Scientist: The target is a DUF3006 domain-containing protein from Clostridium: MEKREYIVDRFERDYAILEIESNELISVKRSDIIGNAKEGDILFKKDDFYFIDEEATKLRRENINTIMKGLWEE

The starting nanobody, numbered sequentially along its chain, is: EVQLVESGGGLVQPGGSLTLSCAASGSIGVSDIPAWYRQAPGKKRELVAGIATVPMKDYADSVKGRFTISRDNAKNSVYLQMNSLRAEDTAVYYCAVVNISRPDLKHWGQGTLVTVSS

Structure prediction before any mutation:
Amino acid sequence: MEKREYIVDRFERDYAILEIESNELISVKRSDIIGNAKEGDILFKKDDFYFIDEEATKLRRENINTIMKGLWEE
Amino acid sequence: EVQLVESGGGLVQPGGSLTLSCAASGSIGVSDIPAWYRQAPGKKRELVAGIATVPMKDYADSVKGRFTISRDNAKNSVYLQMNSLRAEDTAVYYCAVVNISRPDLKHWGQGTLVTVSS
Repeated sequence: MEKREYIVDRFERDYAILEIESNELISVKRSDIIGNAKEGDILFKKDDFYFIDEEATKLRRENINTIMKGLWEE
Repeated sequence: EVQLVESGGGLVQPGGSLTLSCAASGSIGVSDIPAWYRQAPGKKRELVAGIATVPMKDYADSVKGRFTISRDNAKNSVYLQMNSLRAEDTAVYYCAVVNISRPDLKHWGQGTLVTVSS
């Protein structure tokens, strides 16, 4: 069974806007997210709840930081 | 693909402020890194500021404390607030976006002119 990644795009009041593949956006209730999720966190869905994937989130942040620093060396 | 249109440039006195906007024709998502560059006459284009979806913002030393980059993903827009403007900030300002899957490929706007003069 494939594990879908949900990336937190932003928060709007009681909802989180999540990006799934190909820039598709969905809305989920903040109460359905377990943990203190932030913009850019990667979530996985289990049953009716969303959980932070700490390892995937860390790797994504490191990759983004590397790319950001690369812009200055051009 | 994504098309970028800058606006908000103009003539302003030293010490003044301007807000630049960059509107994207397509989605700017969590895997996109918008940035502002500038090019003064006779100079190389230089990076001014960049922003990722995690609260990662980076600025050129010459603009730190005066410029603020921001984004609004709901409006597919990126902004550059420029305060305490100086003559040396005079340049054509360009919006650019790079996706983290192809970090060597930038999409560029047409540019908007900012002139800081008495």

Colleague: Every structure and every change in binding described here is a prediction, not a measurement.

Scientist: What happens when the binder's alanine 52, in CDR2, goes to isoleucine?

Colleague: That is predicted to weaken binding, so the starting design remains the incumbent. Ala52 only grazes the target's helical residues Ile64 and Met68. Isoleucine rests against both and against Asn65, but the binder's Met56 loses its contact with Ile64. The new packing may come at a neighbor's expense.

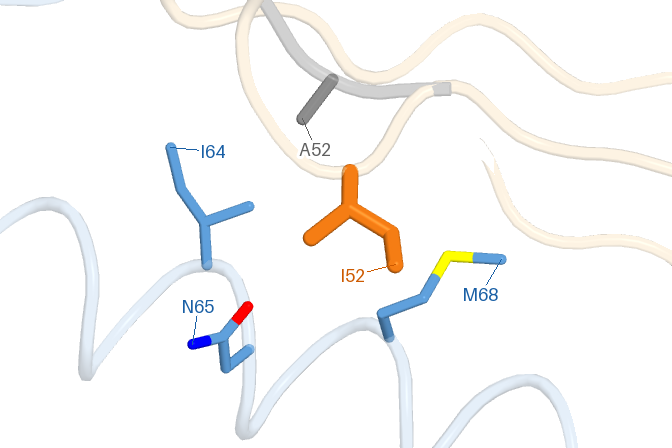
Alanine 52 to isoleucine, with the old side chain in gray, the new one in orange, and target residues Ile64, Asn65 and Met68 in blue. The close-ups each come from a single predicted structure, whose polar contacts are dashed; a bond that most other predictions lack is treated as absent in the text.

Scientist: What about valine 30 to lysine in CDR1, together with valine 98 to tryptophan in CDR3?

Colleague: The pair is predicted to be severely damaging and is dropped. Val30 lies against the target's Ile7, Asp9 and Glu19, with backbone hydrogen bonds to Glu19 and Arg60, while Val98 just reaches the target's Leu71. The mutant cannot be placed reliably on the target, so there are no new contacts to interpret, and neither mutation can be blamed alone.

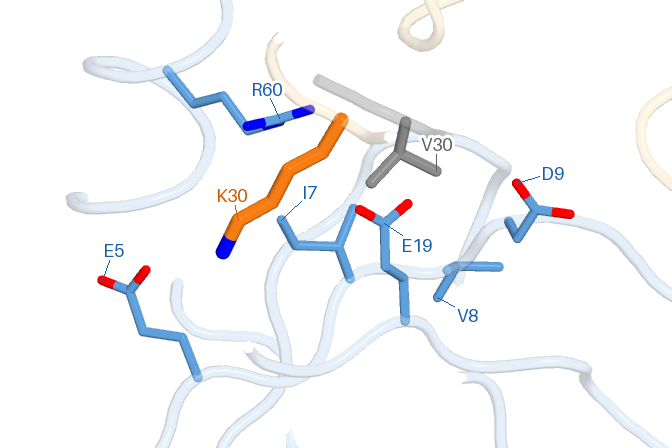
Valine 30 to lysine, with target residues including Ile7, Asp9, Glu19 and Arg60.

Scientist: And glycine 29 to tyrosine, in CDR1?

Colleague: It is computed to be unfavorable, and glycine stays. Gly29 hardly meets the target's Glu19, whereas tyrosine spreads across Glu19, Ser22, Asn23 and Leu25 and hydrogen-bonds to the Asn23 backbone. The binder's Ser31 also gains a bond to Glu19. These added contacts do not explain the decline.

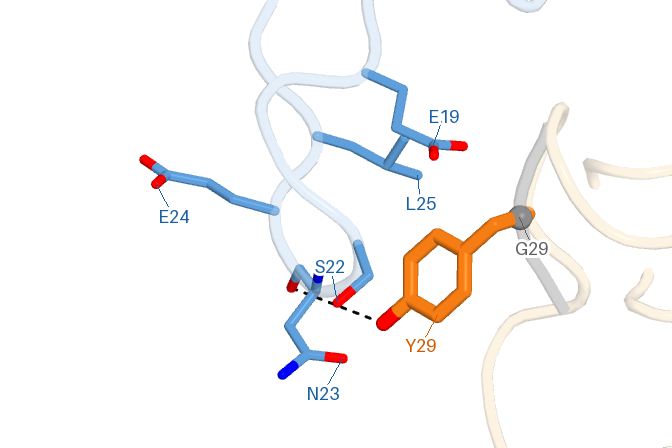
Glycine 29 to tyrosine, with the target's Glu19, Ser22, Asn23 and Leu25.

Scientist: Back in CDR2, how does alanine 52 to phenylalanine fare?

Colleague: It is predicted to be tolerated, without displacing the incumbent. The ring settles on the target's Ile64, and the binder's Asp58 loses its hydrogen bond to the target's Trp72. Since phenylalanine is larger than isoleucine, bulk alone cannot account for the earlier result. Isoleucine's branching near the backbone may be harder to accommodate.

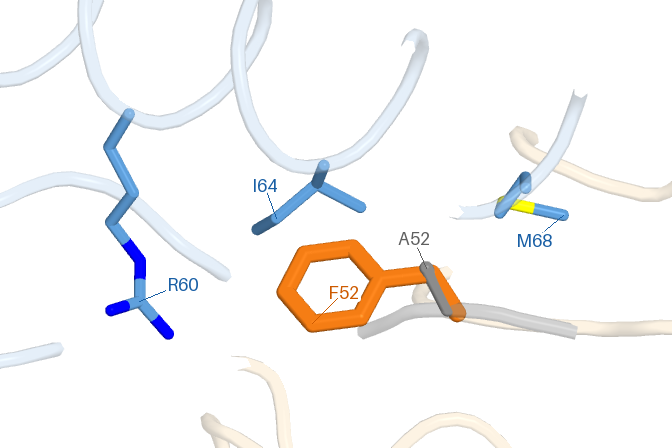
Alanine 52 to phenylalanine, with the target's Arg60, Ile64 and Met68.

Scientist: Suppose CDR1 takes both serine 27 to aspartate and isoleucine 33 to leucine.

Colleague: Predicted binding is about the same, and neither is kept. Position 27 goes from a faint contact with the target's Asn23 to no lasting contact. Position 33 shifts from the target's Ile67 and Met68 to Ile64 and Ile67, while the binder's Met56 picks up Met68. Hydrophobic coverage of the helix seems mostly to be redistributed.

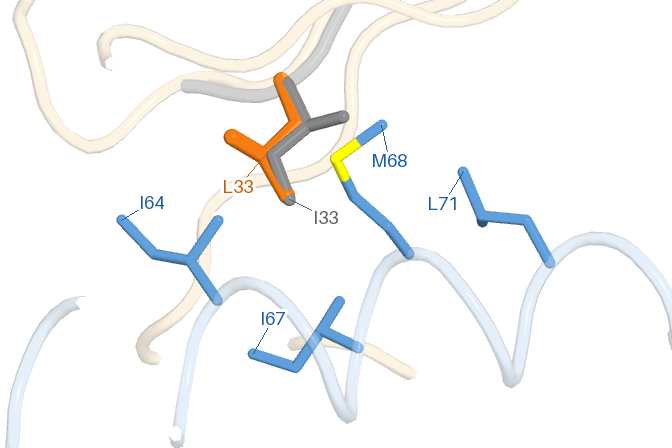
Isoleucine 33 to leucine, with the target's Ile64, Ile67, Met68 and Leu71.

Scientist: What if isoleucine 33 to leucine comes with lysine 106 to aspartate, in CDR3?

Colleague: That mutant is expected to be a weaker binder, so the incumbent stands. Leu33 keeps the target's Ile67 but loses Met68, and the salt bridge from Lys106 to the target's Glu74 disappears. Reversing a charge near an acidic residue is a plausible cost, though neither mutation appears on its own.

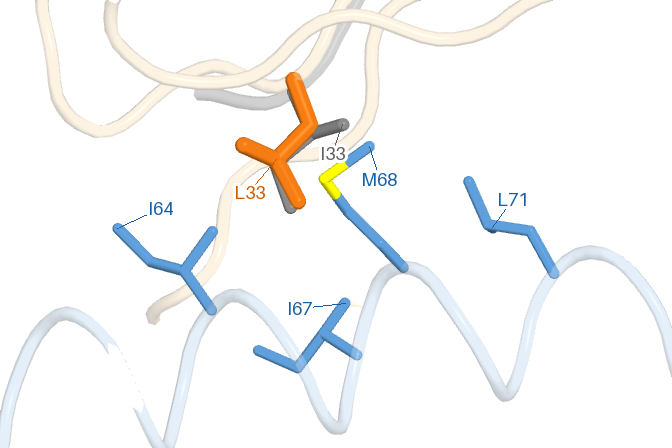
Isoleucine 33 to leucine in this second pairing, with the target's Ile64, Ile67, Met68 and Leu71.

Scientist: How about threonine 53 to valine, in CDR2?

Colleague: This is predicted to strengthen binding, and the mutant becomes the incumbent. Thr53 only skims the target's Glu39, Gly40 and Arg60. Valine sits against Glu39, and the binder's Met56 gains contact with the target's Met68. Replacing a hydroxyl with a methyl preserves the shape and may avoid the cost of partly burying a polar group that has no partner.

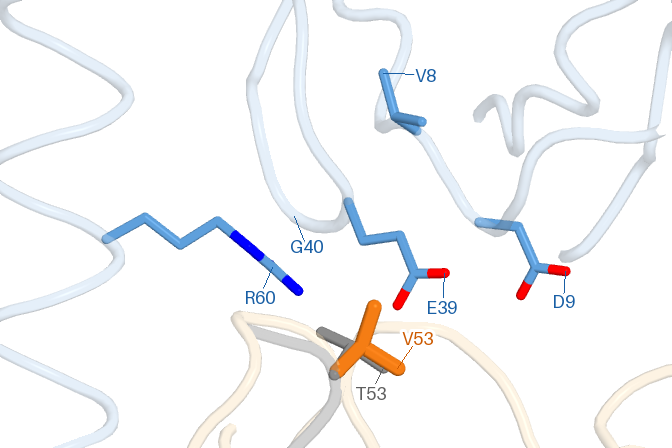
Threonine 53 to valine, with target residues including Glu39, Gly40 and Arg60.

Scientist: With Val53 in place, what does proline 55 to aspartate do in the same loop?

Colleague: It is computed to be roughly neutral, so proline stays. Pro55 brushes the target's Glu39, while aspartate forms salt bridges with Lys38 and Arg61. Among other shifts, the binder's Val54 loses contact with Arg61. Charged groups must shed water to pair up, which may cancel much of the gain.

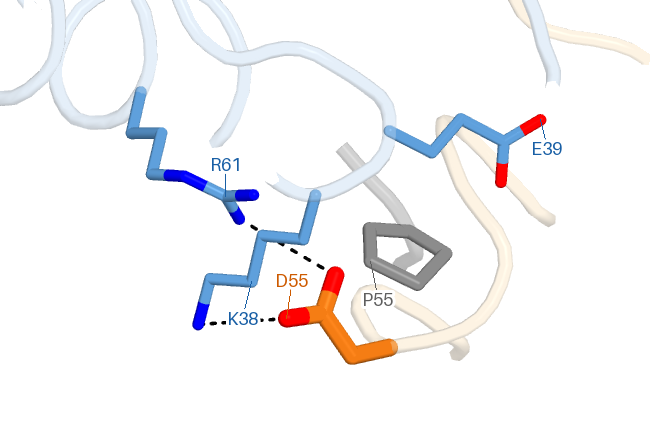
Proline 55 to aspartate, with the target's Lys38, Glu39 and Arg61.

Scientist: And its neighbor, methionine 56 to asparagine?

Colleague: That mutant is inferior by the score and is set aside. In the incumbent, Met56 stretches along the target's helix, touching Arg61, Ile64, Asn65 and Met68. Asparagine hydrogen-bonds to Asn65 but packs only against Met68. A short polar side chain apparently cannot replace a long, flexible, nonpolar one here.

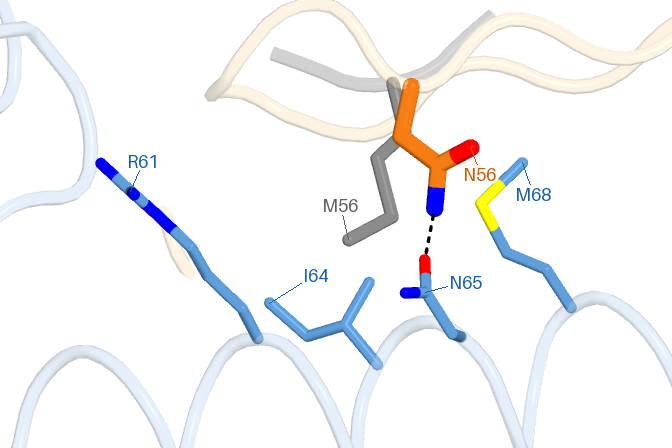
Methionine 56 to asparagine, with the target's Arg61, Ile64, Asn65 and Met68.

Scientist: In CDR1, what comes of serine 31 to tryptophan?

Colleague: The change is predicted to be damaging, and it is not carried forward. Ser31 hydrogen-bonds to the target's Arg60. Tryptophan instead contacts Ile7, Gly40, Arg60, Arg61 and Ile64, and bonds to the Gly40 backbone. Contacts appear elsewhere too, but the binder's Val30 loses its backbone bond to Arg60. Disturbing those polar interactions may cost more than the ring contributes.

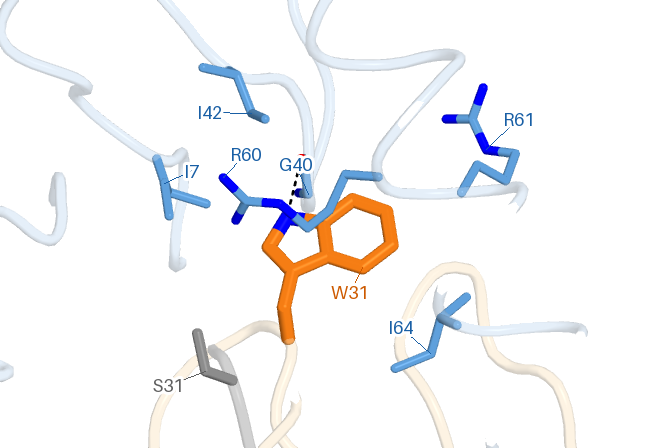
Serine 31 to tryptophan, with the target's Ile7, Gly40, Arg60, Arg61 and Ile64.

Scientist: What about serine 31 to threonine?

Colleague: It is computed to be strongly unfavorable, so serine stays. Threonine retains a hydroxyl, yet it loses the hydrogen bond to the target's Arg60 and makes only glancing contact with that residue and Glu19. Its extra methyl may keep the hydroxyl from pointing toward a partner. A chemically conservative mutation need not have a small effect.

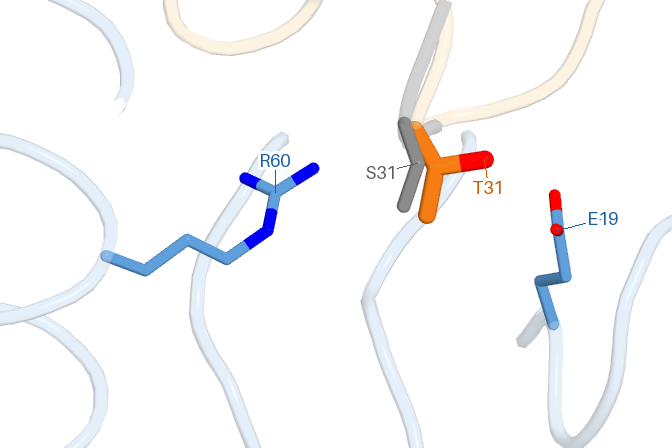
Serine 31 to threonine, with the target's Glu19 and Arg60.

Scientist: Next door, how does valine 30 to alanine compare?

Colleague: The mutant is expected to be a weaker binder than the incumbent, which keeps its place. Alanine still touches the target's Ile7 but gives up valine's packing against Asp9 and Glu19. The backbone bonds to Glu19 and Arg60 survive, and one to Asp9 is added. That suggests valine's side chain contributes something hydrogen bonds do not replace.

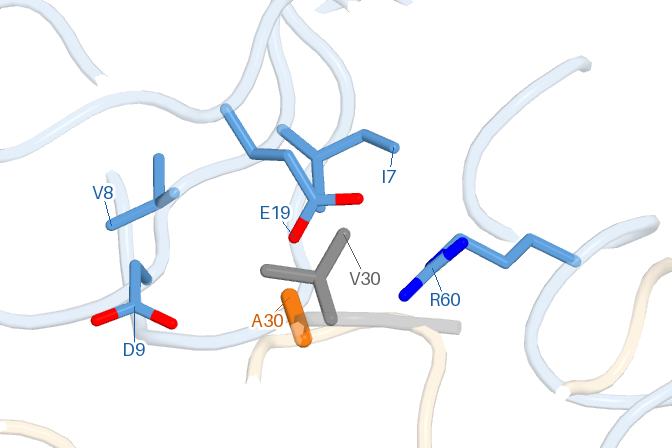
Valine 30 to alanine, with the target's Ile7, Asp9, Glu19 and Arg60.

Scientist: Over in CDR3, what about proline 103 to tryptophan?

Colleague: That is predicted to weaken binding greatly, and proline is retained. Both residues lean on the target's Ile67. The binder's Met56 loses the target's Met68, while its Ala74 and Val98 gain the target's Arg10 and Leu71, respectively. Those shifts hardly explain so large a drop. Proline's rigidity may help hold the loop in shape.

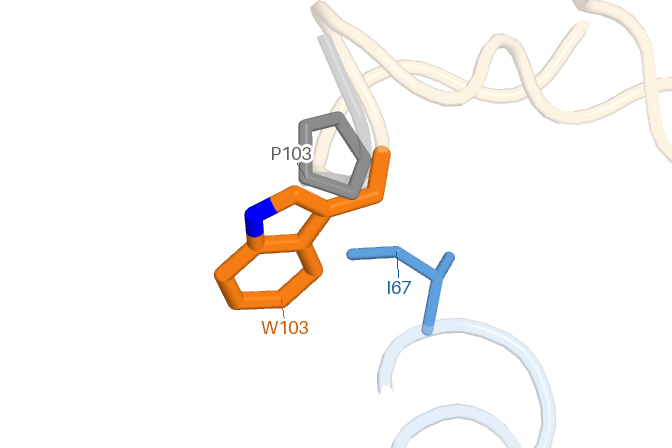
Proline 103 to tryptophan, with the target's Ile67.

Scientist: What if glycine 29 to tyrosine is combined with aspartate 58 to serine, in CDR2?

Colleague: The combination is far inferior by the score and is discarded. Tyr29 again covers the target's Glu19, Asn23 and Leu25, and Ser58 preserves aspartate's hydrogen bond and packing with the target's Trp72. Alongside some gains, the binder's Val54 and Asn73 lose packing against the target's Arg61 and Asp9, respectively. Tyrosine alone is unfavorable in the starting background, but the blame here cannot be cleanly divided.

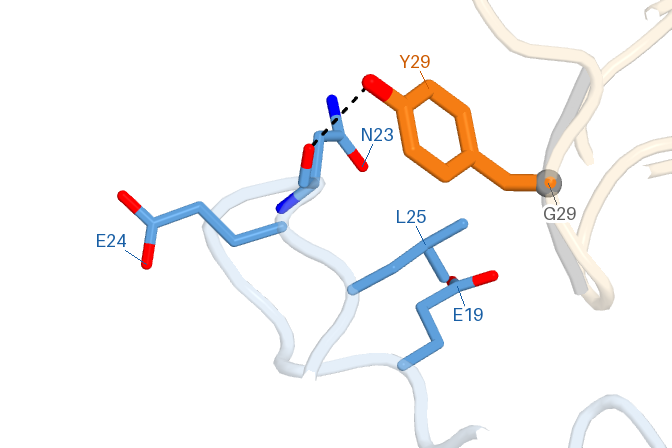
Glycine 29 to tyrosine in the double mutant, with the target's Glu19, Asn23, Glu24 and Leu25.

Scientist: And glycine 29 to threonine, by itself?

Colleague: It is predicted to be advantageous, and Thr29 joins Val53 in the incumbent. Where glycine scarcely reaches the target's Glu19, threonine both rests against it and hydrogen-bonds to it. The binder's Ser31 also bonds to Glu19, while Val30 lets go of that residue and gains a backbone bond to the target's Asp9. A compact hydrogen-bond donor seems to suit this acidic strand better than a large ring does.

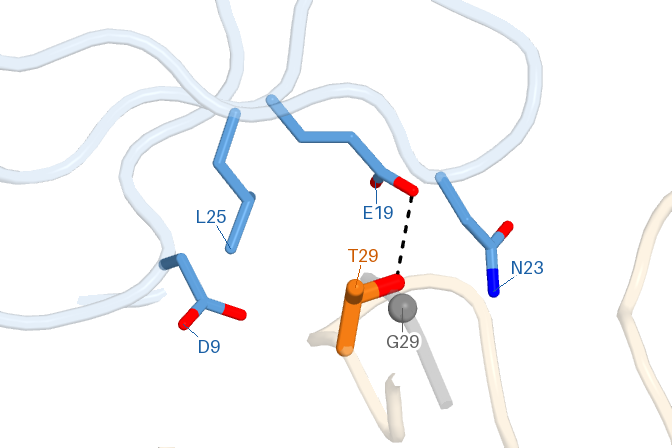
Glycine 29 to threonine, with the target's Asp9, Glu19, Asn23 and Leu25.

Scientist: From there, what does serine 101 to tyrosine do in CDR3?

Colleague: Binding is computed to be essentially unchanged, and the incumbent holds. Ser101 has no consistent partner on the target, whereas tyrosine reaches the target's Arg60 with a hydrogen bond. That bond may do little more than replace one made with water.

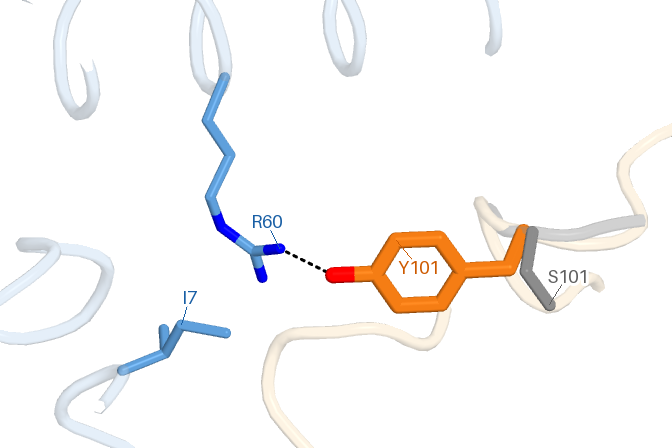
Serine 101 to tyrosine, with the target's Ile7 and Arg60.

Scientist: How about proline 55 to aspartate together with lysine 57 to isoleucine, both in CDR2?

Colleague: This mutant is superior by the score, so both mutations enter the incumbent. Pro55 has no stable contact in this background, and Asp55 forms a salt bridge with the target's Arg61. Position 57 only grazes the target's Met68, before and after. The binder's framework Tyr37 gains the target's Leu71 backbone and Glu74, and Val53 regains Glu39 on the target, while the binder's Ala52, Asp58 and Ile100 each lose some packing. Asp55 alone is neutral in an earlier background and Ile57 never appears alone, so the credit belongs to the pair.

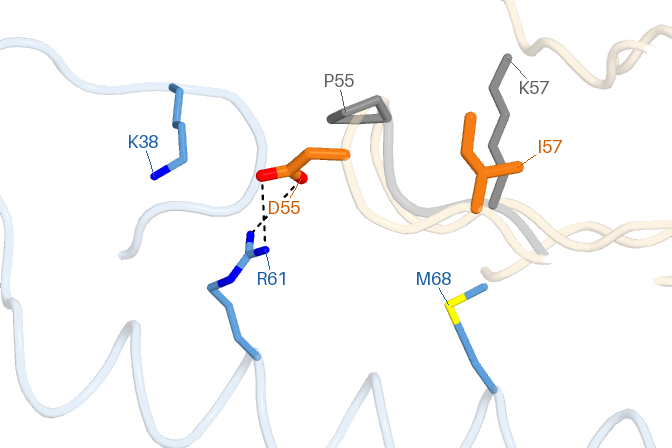
Proline 55 to aspartate and lysine 57 to isoleucine, with the target's Lys38, Arg61 and Met68.

Scientist: What happens with serine 31 to glutamine, in CDR1?

Colleague: It is predicted to weaken binding and is not adopted. In this incumbent Ser31 hydrogen-bonds to the target's Glu19. Glutamine bonds to Arg60 instead, and the binder's Asp55 adds a salt bridge to the target's Lys38. With tryptophan, threonine and glutamine all falling short, the site seems to prefer serine's small size and freely oriented hydroxyl.

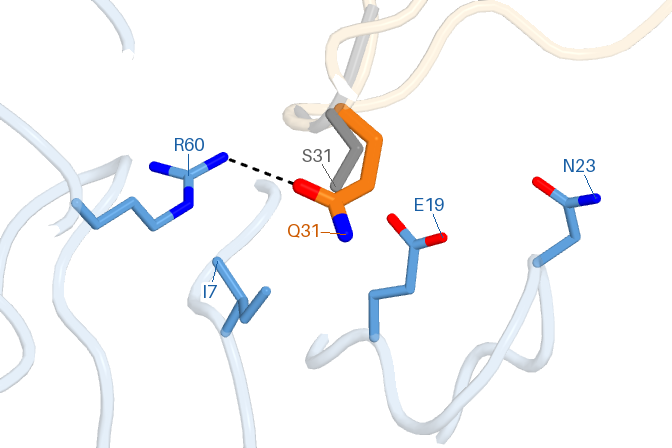
Serine 31 to glutamine, with the target's Ile7, Glu19, Asn23 and Arg60.

Scientist: Which design ranks best overall?

Colleague: The one carrying glycine 29 to threonine, threonine 53 to valine, proline 55 to aspartate and lysine 57 to isoleucine. It is expected to be a much stronger binder than the start, and its interface is modelled with confidence.

Its sequence is: EVQLVESGGGLVQPGGSLTLSCAASGSITVSDIPAWYRQAPGKKRELVAGIAVVDMIDYADSVKGRFTISRDNAKNSVYLQMNSLRAEDTAVYYCAVVNISRPDLKHWGQGTLVTVSS

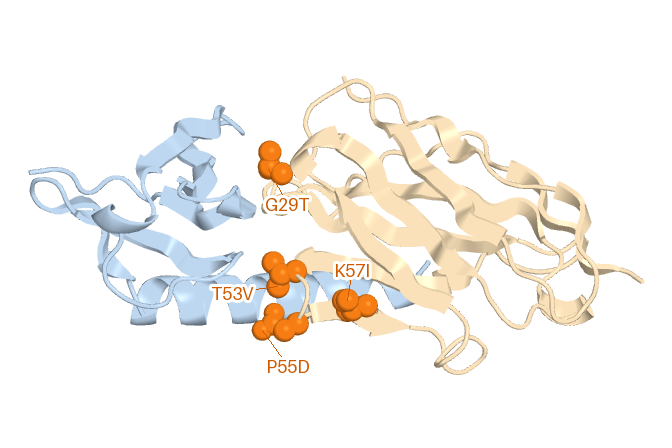
The whole final complex, with the target in pale blue, the binder in pale orange, and side chains that differ from the start as orange spheres.

Scientist: So what does this target want from a binder?

Colleague: At the target's strands, the predictions favor compact CDR1 side chains. Thr29 and Ser31 offer hydroxyls to the target's Glu19, and Val30 covers the target's Ile7 and Asp9 while its backbone bonds to Asp9 and Arg60.

Along the target's helical surface, from Ile64 to Trp72, they favor nonpolar cover from the binder's Ile33, Met56, Ile100 and Pro103, with framework Leu47 and Ala60. In CDR2 they also prefer valine at 53, against the target's Glu39, and aspartate at 55, facing the target's Arg61, when paired with isoleucine at 57.

They argue against enlarging the binder's Ser31, trimming Val30, making Met56 short and polar, or placing tyrosine at 29, isoleucine at 52 or tryptophan at 103. Lysine at 30 with tryptophan at 98, and aspartate at 106 with leucine at 33, are disfavored as pairs. Added contacts alone are a poor guide, since several mutants that touch more of the target are predicted to bind less well.